Engineer: What is the target?

Analyst: A phage antirepressor KilAC domain-containing protein from Listeria, possibly just one domain of it. The site is mostly helical, with adjoining loops and a little strand.

Engineer: The target sequence is: MLENEVKTQTIAEYEPKVSYYDQILKSPGLITVTQIATDYDLTAHKLNKILYEEQVQHKVGGQWILYKKHMNLGLTKSETVSIVHSNGRLGTKVNTKWTQKGRLFIHEILENVGIQAVIDKDI

The starting design, a three-helix minibinder, is: QEAIREVKKALRRALRRFFDPEDKYGADNTDAFLKKVRRKDPAAGRKYEARYRFIEYLIELLRELQQ

This is the structural model for those sequences.
Amino acid sequence: MLENEVKTQTIAEYEPKVSYYDQILKSPGLITVTQIATDYDLTAHKLNKILYEEQVQHKVGGQWILYKKHMNLGLTKSETVSIVHSNGRLGTKVNTKWTQKGRLFIHEILENVGIQAVIDKDI
Amino acid sequence: QEAIREVKKALRRALRRFFDPEDKYGADNTDAFLKKVRRKDPAAGRKYEARYRFIEYLIELLRELQQ
Repeated sequence: MLENEVKTQTIAEYEPKVSYYDQILKSPGLITVTQIATDYDLTAHKLNKILYEEQVQHKVGGQWILYKKHMNLGLTKSETVSIVHSNGRLGTKVNTKWTQKGRLFIHEILENVGIQAVIDKDI
Repeated sequence: QEAIREVKKALRRALRRFFDPEDKYGADNTDAFLKKVRRKDPAAGRKYEARYRFIEYLIELLRELQQ
């Protein structure tokens, strides 16, 4: 417990509820779709499916790719990782992460289909 | 409640306006962005700090309306 009575944290229990907007503002700027899905008590699979159904992304060669109209809006960033294949050849792998702007966008999508972030359900 | 909806709309707009330049500066989070901008362009830094305070105000207002 961070304050001296962490312990007797009746005050902590009465603290005003933080909205998901505040969580986005104060969290790390790049996170995975899995981490975002956890914010809504969803699997990454379910979240990706919803984004597909809402015309945000589509699957190409086993990878989720944003539709063109969303690609240049700062919603995601690609992180390139160097790898060594089993045959010893150097290669790269691209990992996609979501920005704070991307999280805000996903939040709006999910609200429109009736899905609330866990922190917003705290009643 | 209509007031809550209107505050949410304003908040989403303010956040989007704030994150656009954050990405342009290559910052991965808000704290890094504000520090980087303040160091390189103090006048811009004050502008974005004011926008950040406005966002905090809207978050607080939303919390009050939802009680």

What kind of evidence do we have?

Analyst: All the structures and outcomes are model predictions, with none tested by experiment. Each trial is compared with the incumbent, the best design so far.

Engineer: The first trial combines K9A, R12V and E60R. The binder's Arg12, in helix 1, hydrogen-bonds to the target's Tyr21 and forms salt bridges with Glu108 and Glu111. Binder Lys9 and Glu60 have no lasting contacts. What happens?

Analyst: The combination is expected to enhance affinity and becomes the incumbent. Val12 loses the polar bonds but still rests against target Tyr21 and Glu108, while Ala9 and Arg60 stay off the target. Binder Phe18 now meets target Leu25, and binder Ile59 meets Tyr21. Closer nonpolar packing may outweigh the lost salt bridges, though no single change can take the credit.

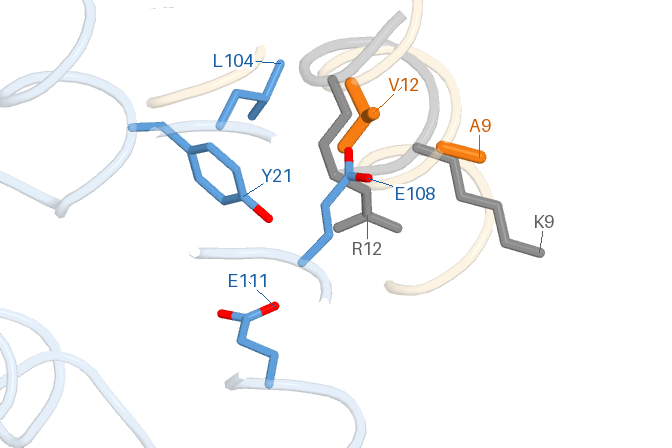
R12V and K9A near target Tyr21, Leu104, Glu108 and Glu111, with old side chains gray, new ones orange and target residues blue. Throughout, dashed lines are the polar contacts of just the one model drawn; the text counts only contacts that most of the models share.

Engineer: What about L62M? The binder's Leu62, in helix 3, lies against target Tyr21.

Analyst: The calculation strongly disfavors it, and yields no reliable binding arrangement. Methionine is also nonpolar, but its longer, flexible chain may fit the ring less snugly than branched leucine.

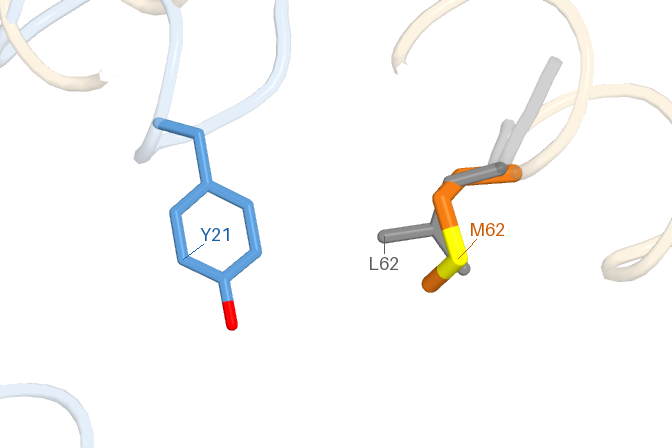
L62M overlaid on the incumbent's pose, beside target Tyr21.

Engineer: The binder's Lys8, in helix 1, forms a salt bridge with target Glu111. How does K8T fare?

Analyst: It is expected to reduce affinity sharply, and the binder's placement becomes uncertain. Threonine is short and uncharged, so it cannot replace that bridge, which may matter more with Arg12 gone.

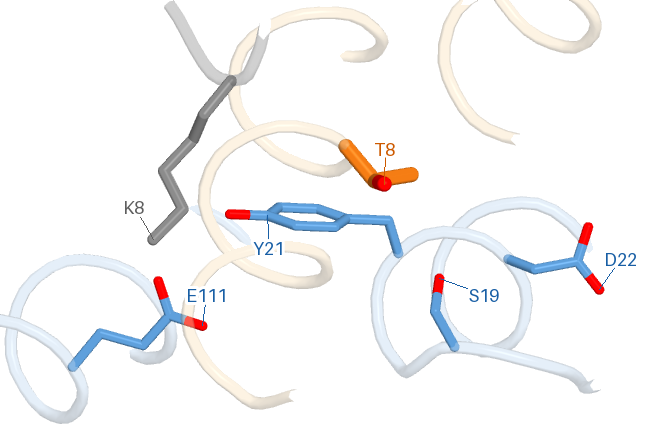
K8T overlaid on the incumbent's pose, with target Ser19, Tyr21, Asp22 and Glu111.

Engineer: And K8L with I55V and I59V? Besides the Lys8 bridge, this involves helix 3, where binder Ile55 grazes target Leu25 and binder Ile59 contacts Tyr21 and Asp22.

Analyst: The modelled interaction gets much weaker, with no dependable complex. Leucine removes the charge and each valine removes a carbon from the packing surface. Any of these could contribute.

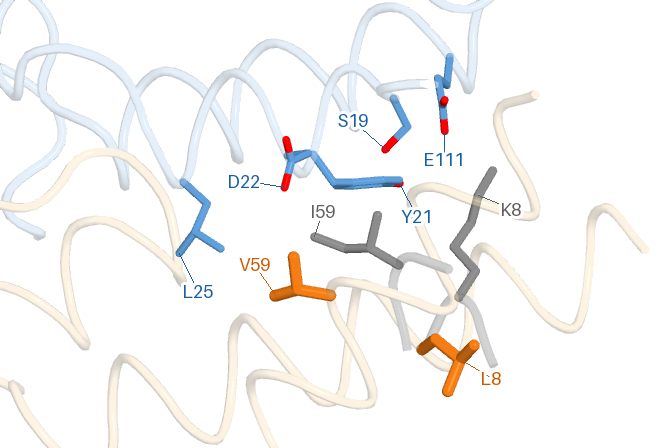
I59V and K8L overlaid on the incumbent's pose, with target Ser19, Tyr21, Asp22, Leu25 and Glu111.

Engineer: Next is D28N, in the loop after helix 1. The binder's Asp28 makes a backbone-to-backbone hydrogen bond with target Gly29.

Analyst: The modelled interaction gets stronger, so this is the new incumbent. Asn28 sits against target Leu30 and hydrogen-bonds to Lys77. Binder Asp23 regains a salt bridge to Lys77 seen in the starting design, and binder Asn29 bonds to the backbone of target Pro28. A neutral amide probably settles beside a leucine more easily than a carboxylate does, while still able to hydrogen-bond.

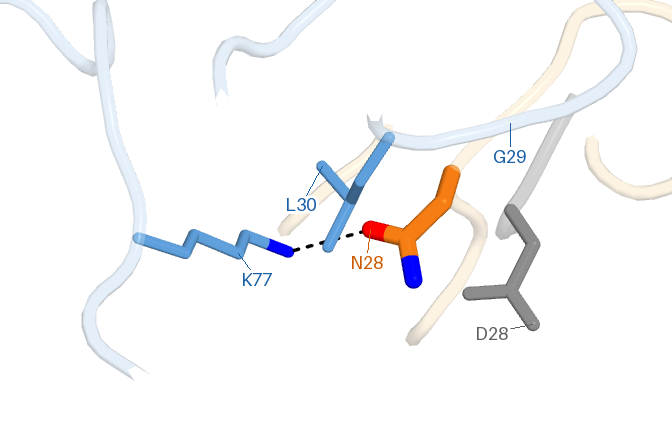
D28N with target Gly29, Leu30 and Lys77.

Engineer: What does K8H do at the binder lysine that pairs with target Glu111?

Analyst: It is heavily disfavored by the calculation, which cannot place the binder with confidence. Histidine is shorter and mostly neutral at physiological pH. Like threonine and leucine, it plausibly lacks the reach and charge that Glu111 calls for.

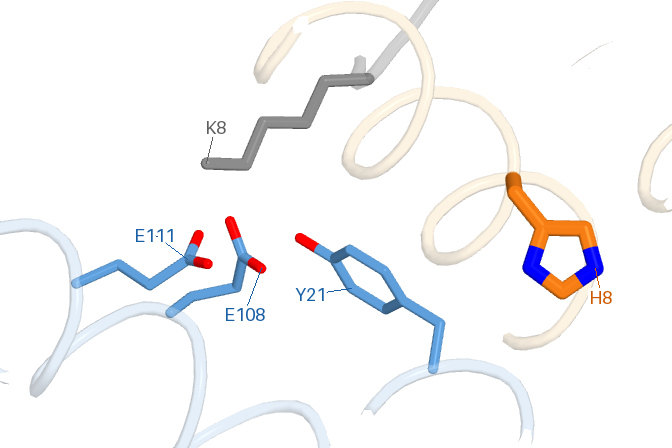
K8H overlaid on the incumbent's pose, with target Tyr21, Glu108 and Glu111.

Engineer: Now take A14Q, D23E and N29D together. Binder Ala14 has no regular target contact, Asp23 pairs with target Lys77, and Asn29 touches Pro28 and bonds to its backbone.

Analyst: The set is expected to reduce affinity. Gln14 stays clear of the target, Glu23 only brushes Gly74 and Lys77, and Asp29 only brushes Pro28 and Gly29. Binder Leu15 and Arg63 gain contacts, but Asn28 loses its partners and Thr30 loses its bond to target Gln100. Aspartate's side chain cannot donate a hydrogen bond as asparagine's can, and glutamate may be too long for the bridge, but the effects are not separable.

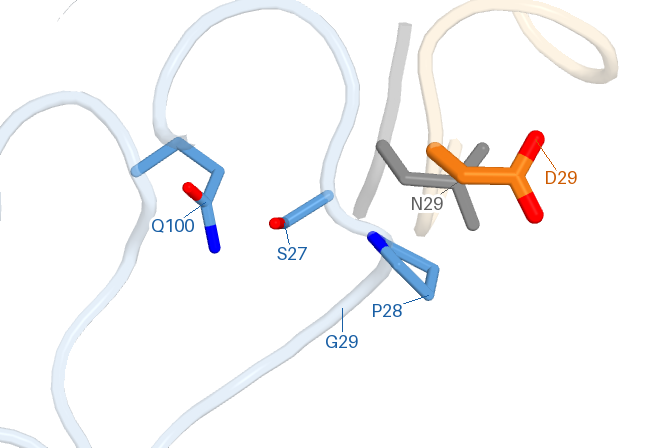
N29D with target Ser27, Pro28, Gly29 and Gln100.

Engineer: How about T30N, Y52F and Q66R? Binder Thr30, in helix 2, touches target Leu25 and hydrogen-bonds to its backbone and to Gln100. Binder Tyr52 also contacts Leu25, while Gln66 has no steady partner.

Analyst: Predicted affinity falls steeply, and no trustworthy pose emerges. Disturbing the packing and hydrogen bonds around Leu25 could be responsible, but this trial alone cannot assign the cause.

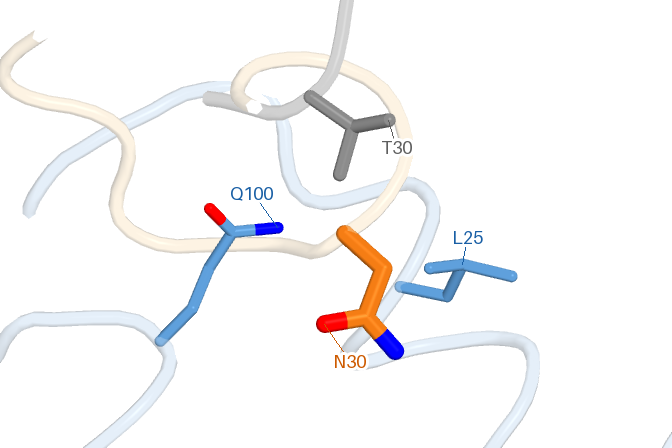
T30N overlaid on the incumbent's pose, with target Leu25 and Gln100.

Engineer: The binder's Glu64, in helix 3, makes no sustained contact with the target. What comes of E64R?

Analyst: The modelled interaction gets far weaker. Arg64 makes no contact either, yet the binder shifts. Its Arg63 reaches target Lys17, but the bridges from binder Asp20 to target Lys101 and from Asp23 to Lys77 disappear, as does Asn28's contact with Leu30. The charge reversal may act indirectly; contacts at position 64 do not explain it.

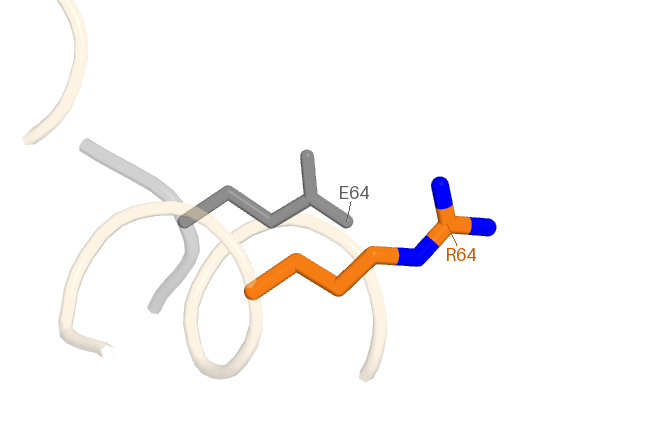
E64R, with no target residue near enough to draw.

Engineer: And N28L? The binder's Asn28 touches target Leu30 and hydrogen-bonds to Lys77.

Analyst: The calculation disfavors it by a wide margin. Leu28 finds no stable partner. Despite some new packing elsewhere, the binder loses the Asp20 and Asp23 bridges and Asn29's hydrogen bond. Leucine's side chain cannot bond to Lys77, so with charged aspartate also trailing, the position seems to suit a neutral polar group.

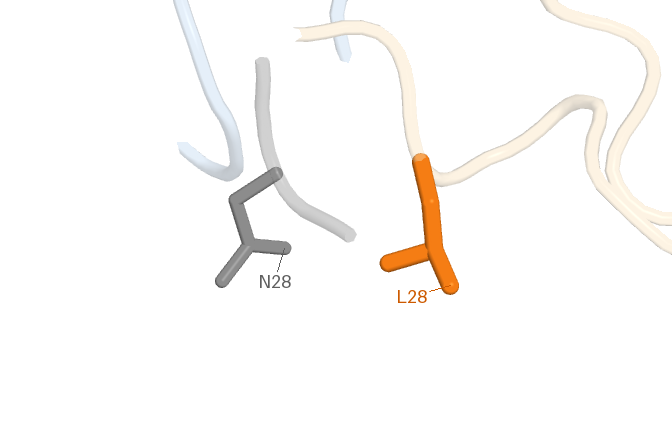
N28L with the earlier binder overlaid on the new pose and no target residue in drawing range.

Engineer: Consider K8H, E22K and E56K. Binder Lys8 pairs with target Glu111, binder Glu22 skims Gln100, and binder Glu56 forms a salt bridge with Lys26.

Analyst: A large reduction in affinity is expected, with the binding mode unresolved. Lys56 would face another positive charge, probably unfavorably. However, K8H does comparable damage alone, so we learn little about the two charge reversals.

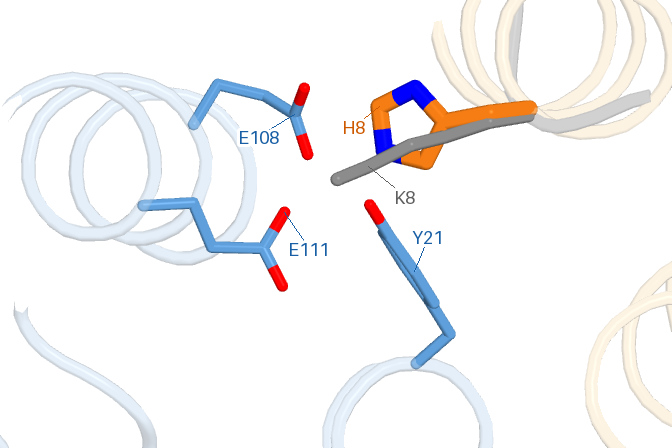
K8H overlaid on the incumbent's pose, near target Tyr21, Glu108 and Glu111.

Engineer: What of L15I, F19Q and L62W? Binder Leu15 contacts target Tyr21 and Leu104, Phe19 nestles among Ile24, Leu25, Gln100 and Lys101, and Leu62 meets Tyr21.

Analyst: This trio is strongly disfavored by the calculation, which finds no convincing complex. Glutamine replaces a well-packed ring with a polar group, isoleucine moves a branch, and tryptophan adds bulk. Each could disrupt the nonpolar center of the interface.

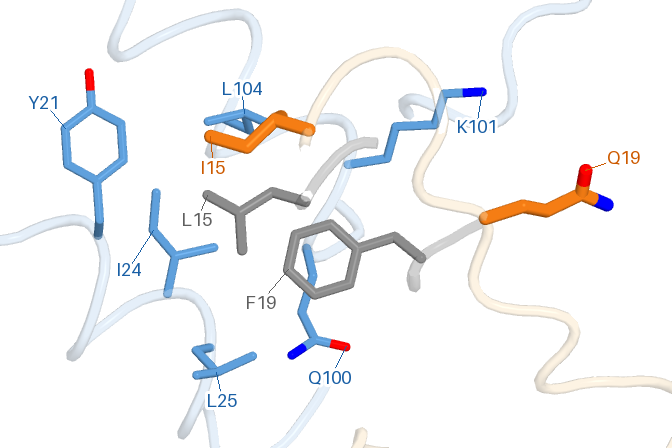
F19Q and L15I overlaid on the incumbent's pose, with target Tyr21, Ile24, Leu25, Gln100, Lys101 and Leu104.

Engineer: In the loop, binder Asn29 rests against target Pro28 and bonds to its backbone. How does N29H do?

Analyst: The modelled interaction weakens greatly. His29 holds no steady contact, binder Val12 leaves target Tyr21, and the Asp20 and Asp23 bridges go. Asparagine's small amide may offer a bonding geometry that neither histidine nor aspartate reproduces.

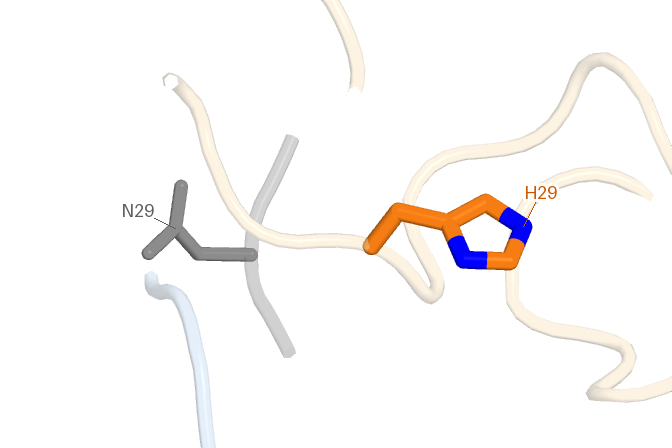
N29H with the earlier binder overlaid on the new pose and no target residue close enough to show.

Engineer: The binder's Leu11, in helix 1, leans on target Tyr21. What is the result of L11I?

Analyst: It is expected to reduce affinity substantially. Ile11 still touches Tyr21, but the pose moves. Binder Leu15 picks up target Leu25, while Asp23 loses Lys77 and Asn28 loses both Leu30 and Lys77. Branching nearer the backbone may alter how the helix sits, with consequences at the distant loop.

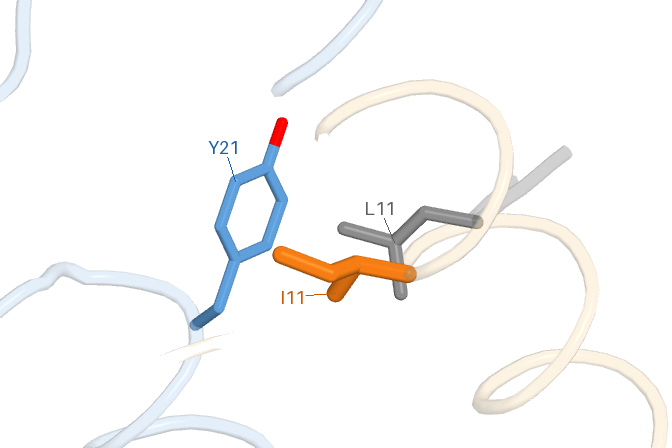
L11I beside target Tyr21.

Engineer: What about Q66R alone? Binder Gln66, near the end of helix 3, has no persistent target contact.

Analyst: The calculation strongly disfavors it, and the docking becomes unreliable. The contacts offer no explanation. This change could by itself account for the result of its earlier combination with T30N and Y52F.

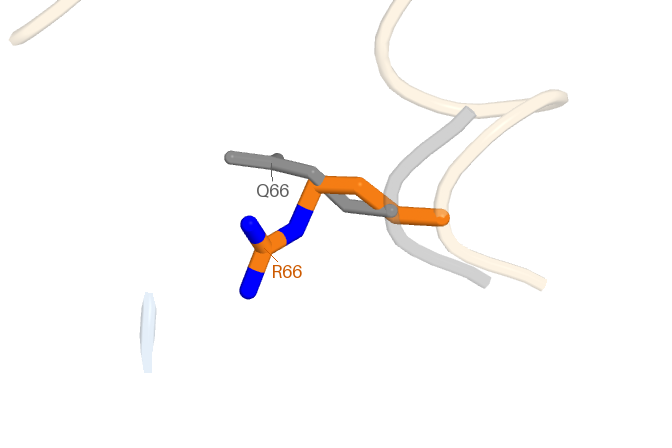
Q66R overlaid on the incumbent's pose, with no target residue near enough to draw.

Engineer: And T30N alone? Binder Thr30 touches target Leu25 and bonds to its backbone and to Gln100.

Analyst: The modelled interaction gets weaker, though less drastically than in that combination. Asn30 keeps no steady contact, and the Asp20 and Asp23 bridges and Asn28's contact with target Leu30 vanish. Threonine's hydroxyl and methyl probably provide bonding and packing at a spacing that asparagine cannot match.

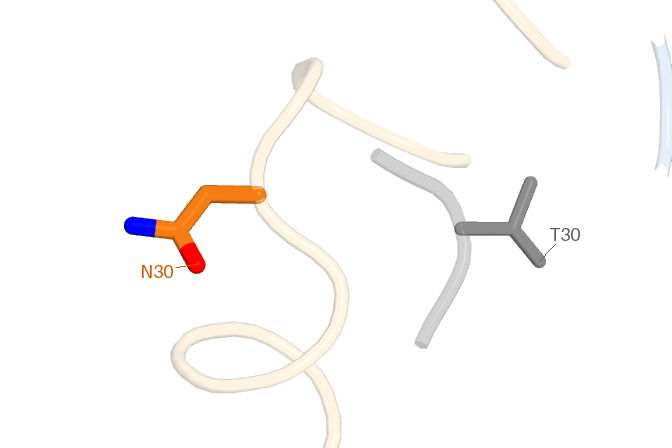
T30N with the earlier binder overlaid on the new pose and no target residue within drawing distance.

Engineer: Which design comes out best overall?

Analyst: The one carrying K9A, R12V, E60R and D28N. It has a confidently modelled interface and is expected to bind far better than the start. Its sequence is: QEAIREVKAALVRALRRFFDPEDKYGANNTDAFLKKVRRKDPAAGRKYEARYRFIEYLIRLLRELQQ

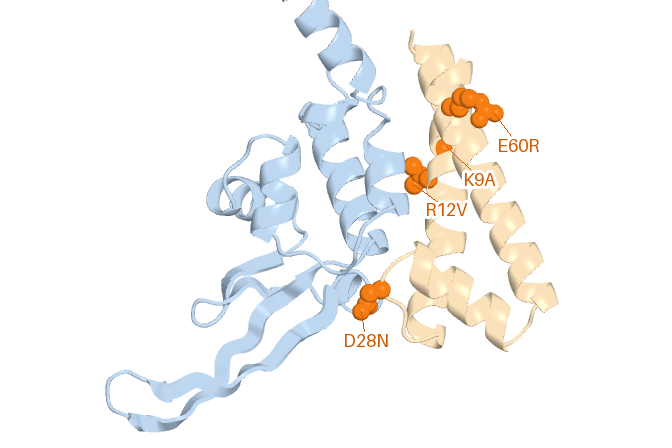
The final complex, with the target pale blue, the binder pale orange and side chains that differ from the start as orange spheres.

Engineer: So what does this target want from a binder?

Analyst: The predictions favor a closely fitted nonpolar surface. Binder Leu11, Val12, Leu15, Ile59 and Leu62 surround target Tyr21, while Phe18, Phe19, Tyr52 and Ile55 cover Leu25. Shape appears to matter, since even isoleucine at 11 or methionine at 62 is disfavored.

Around that center, they favor a long, positive side chain at binder position 8 for target Glu111, neutral asparagines at 28 and 29 against the target's loop, and threonine at 30 for Leu25 and Gln100. The best design also pairs its Asp20, Asp23 and Glu56 with target Lys101, Lys77 and Lys26, and its Arg63 with Asp120, though none of these is varied alone.

The predictions argue against removing the charge at 8, putting larger side chains at 28 to 30, or placing arginine at 64 or 66, even though those two positions make no steady contact with the target.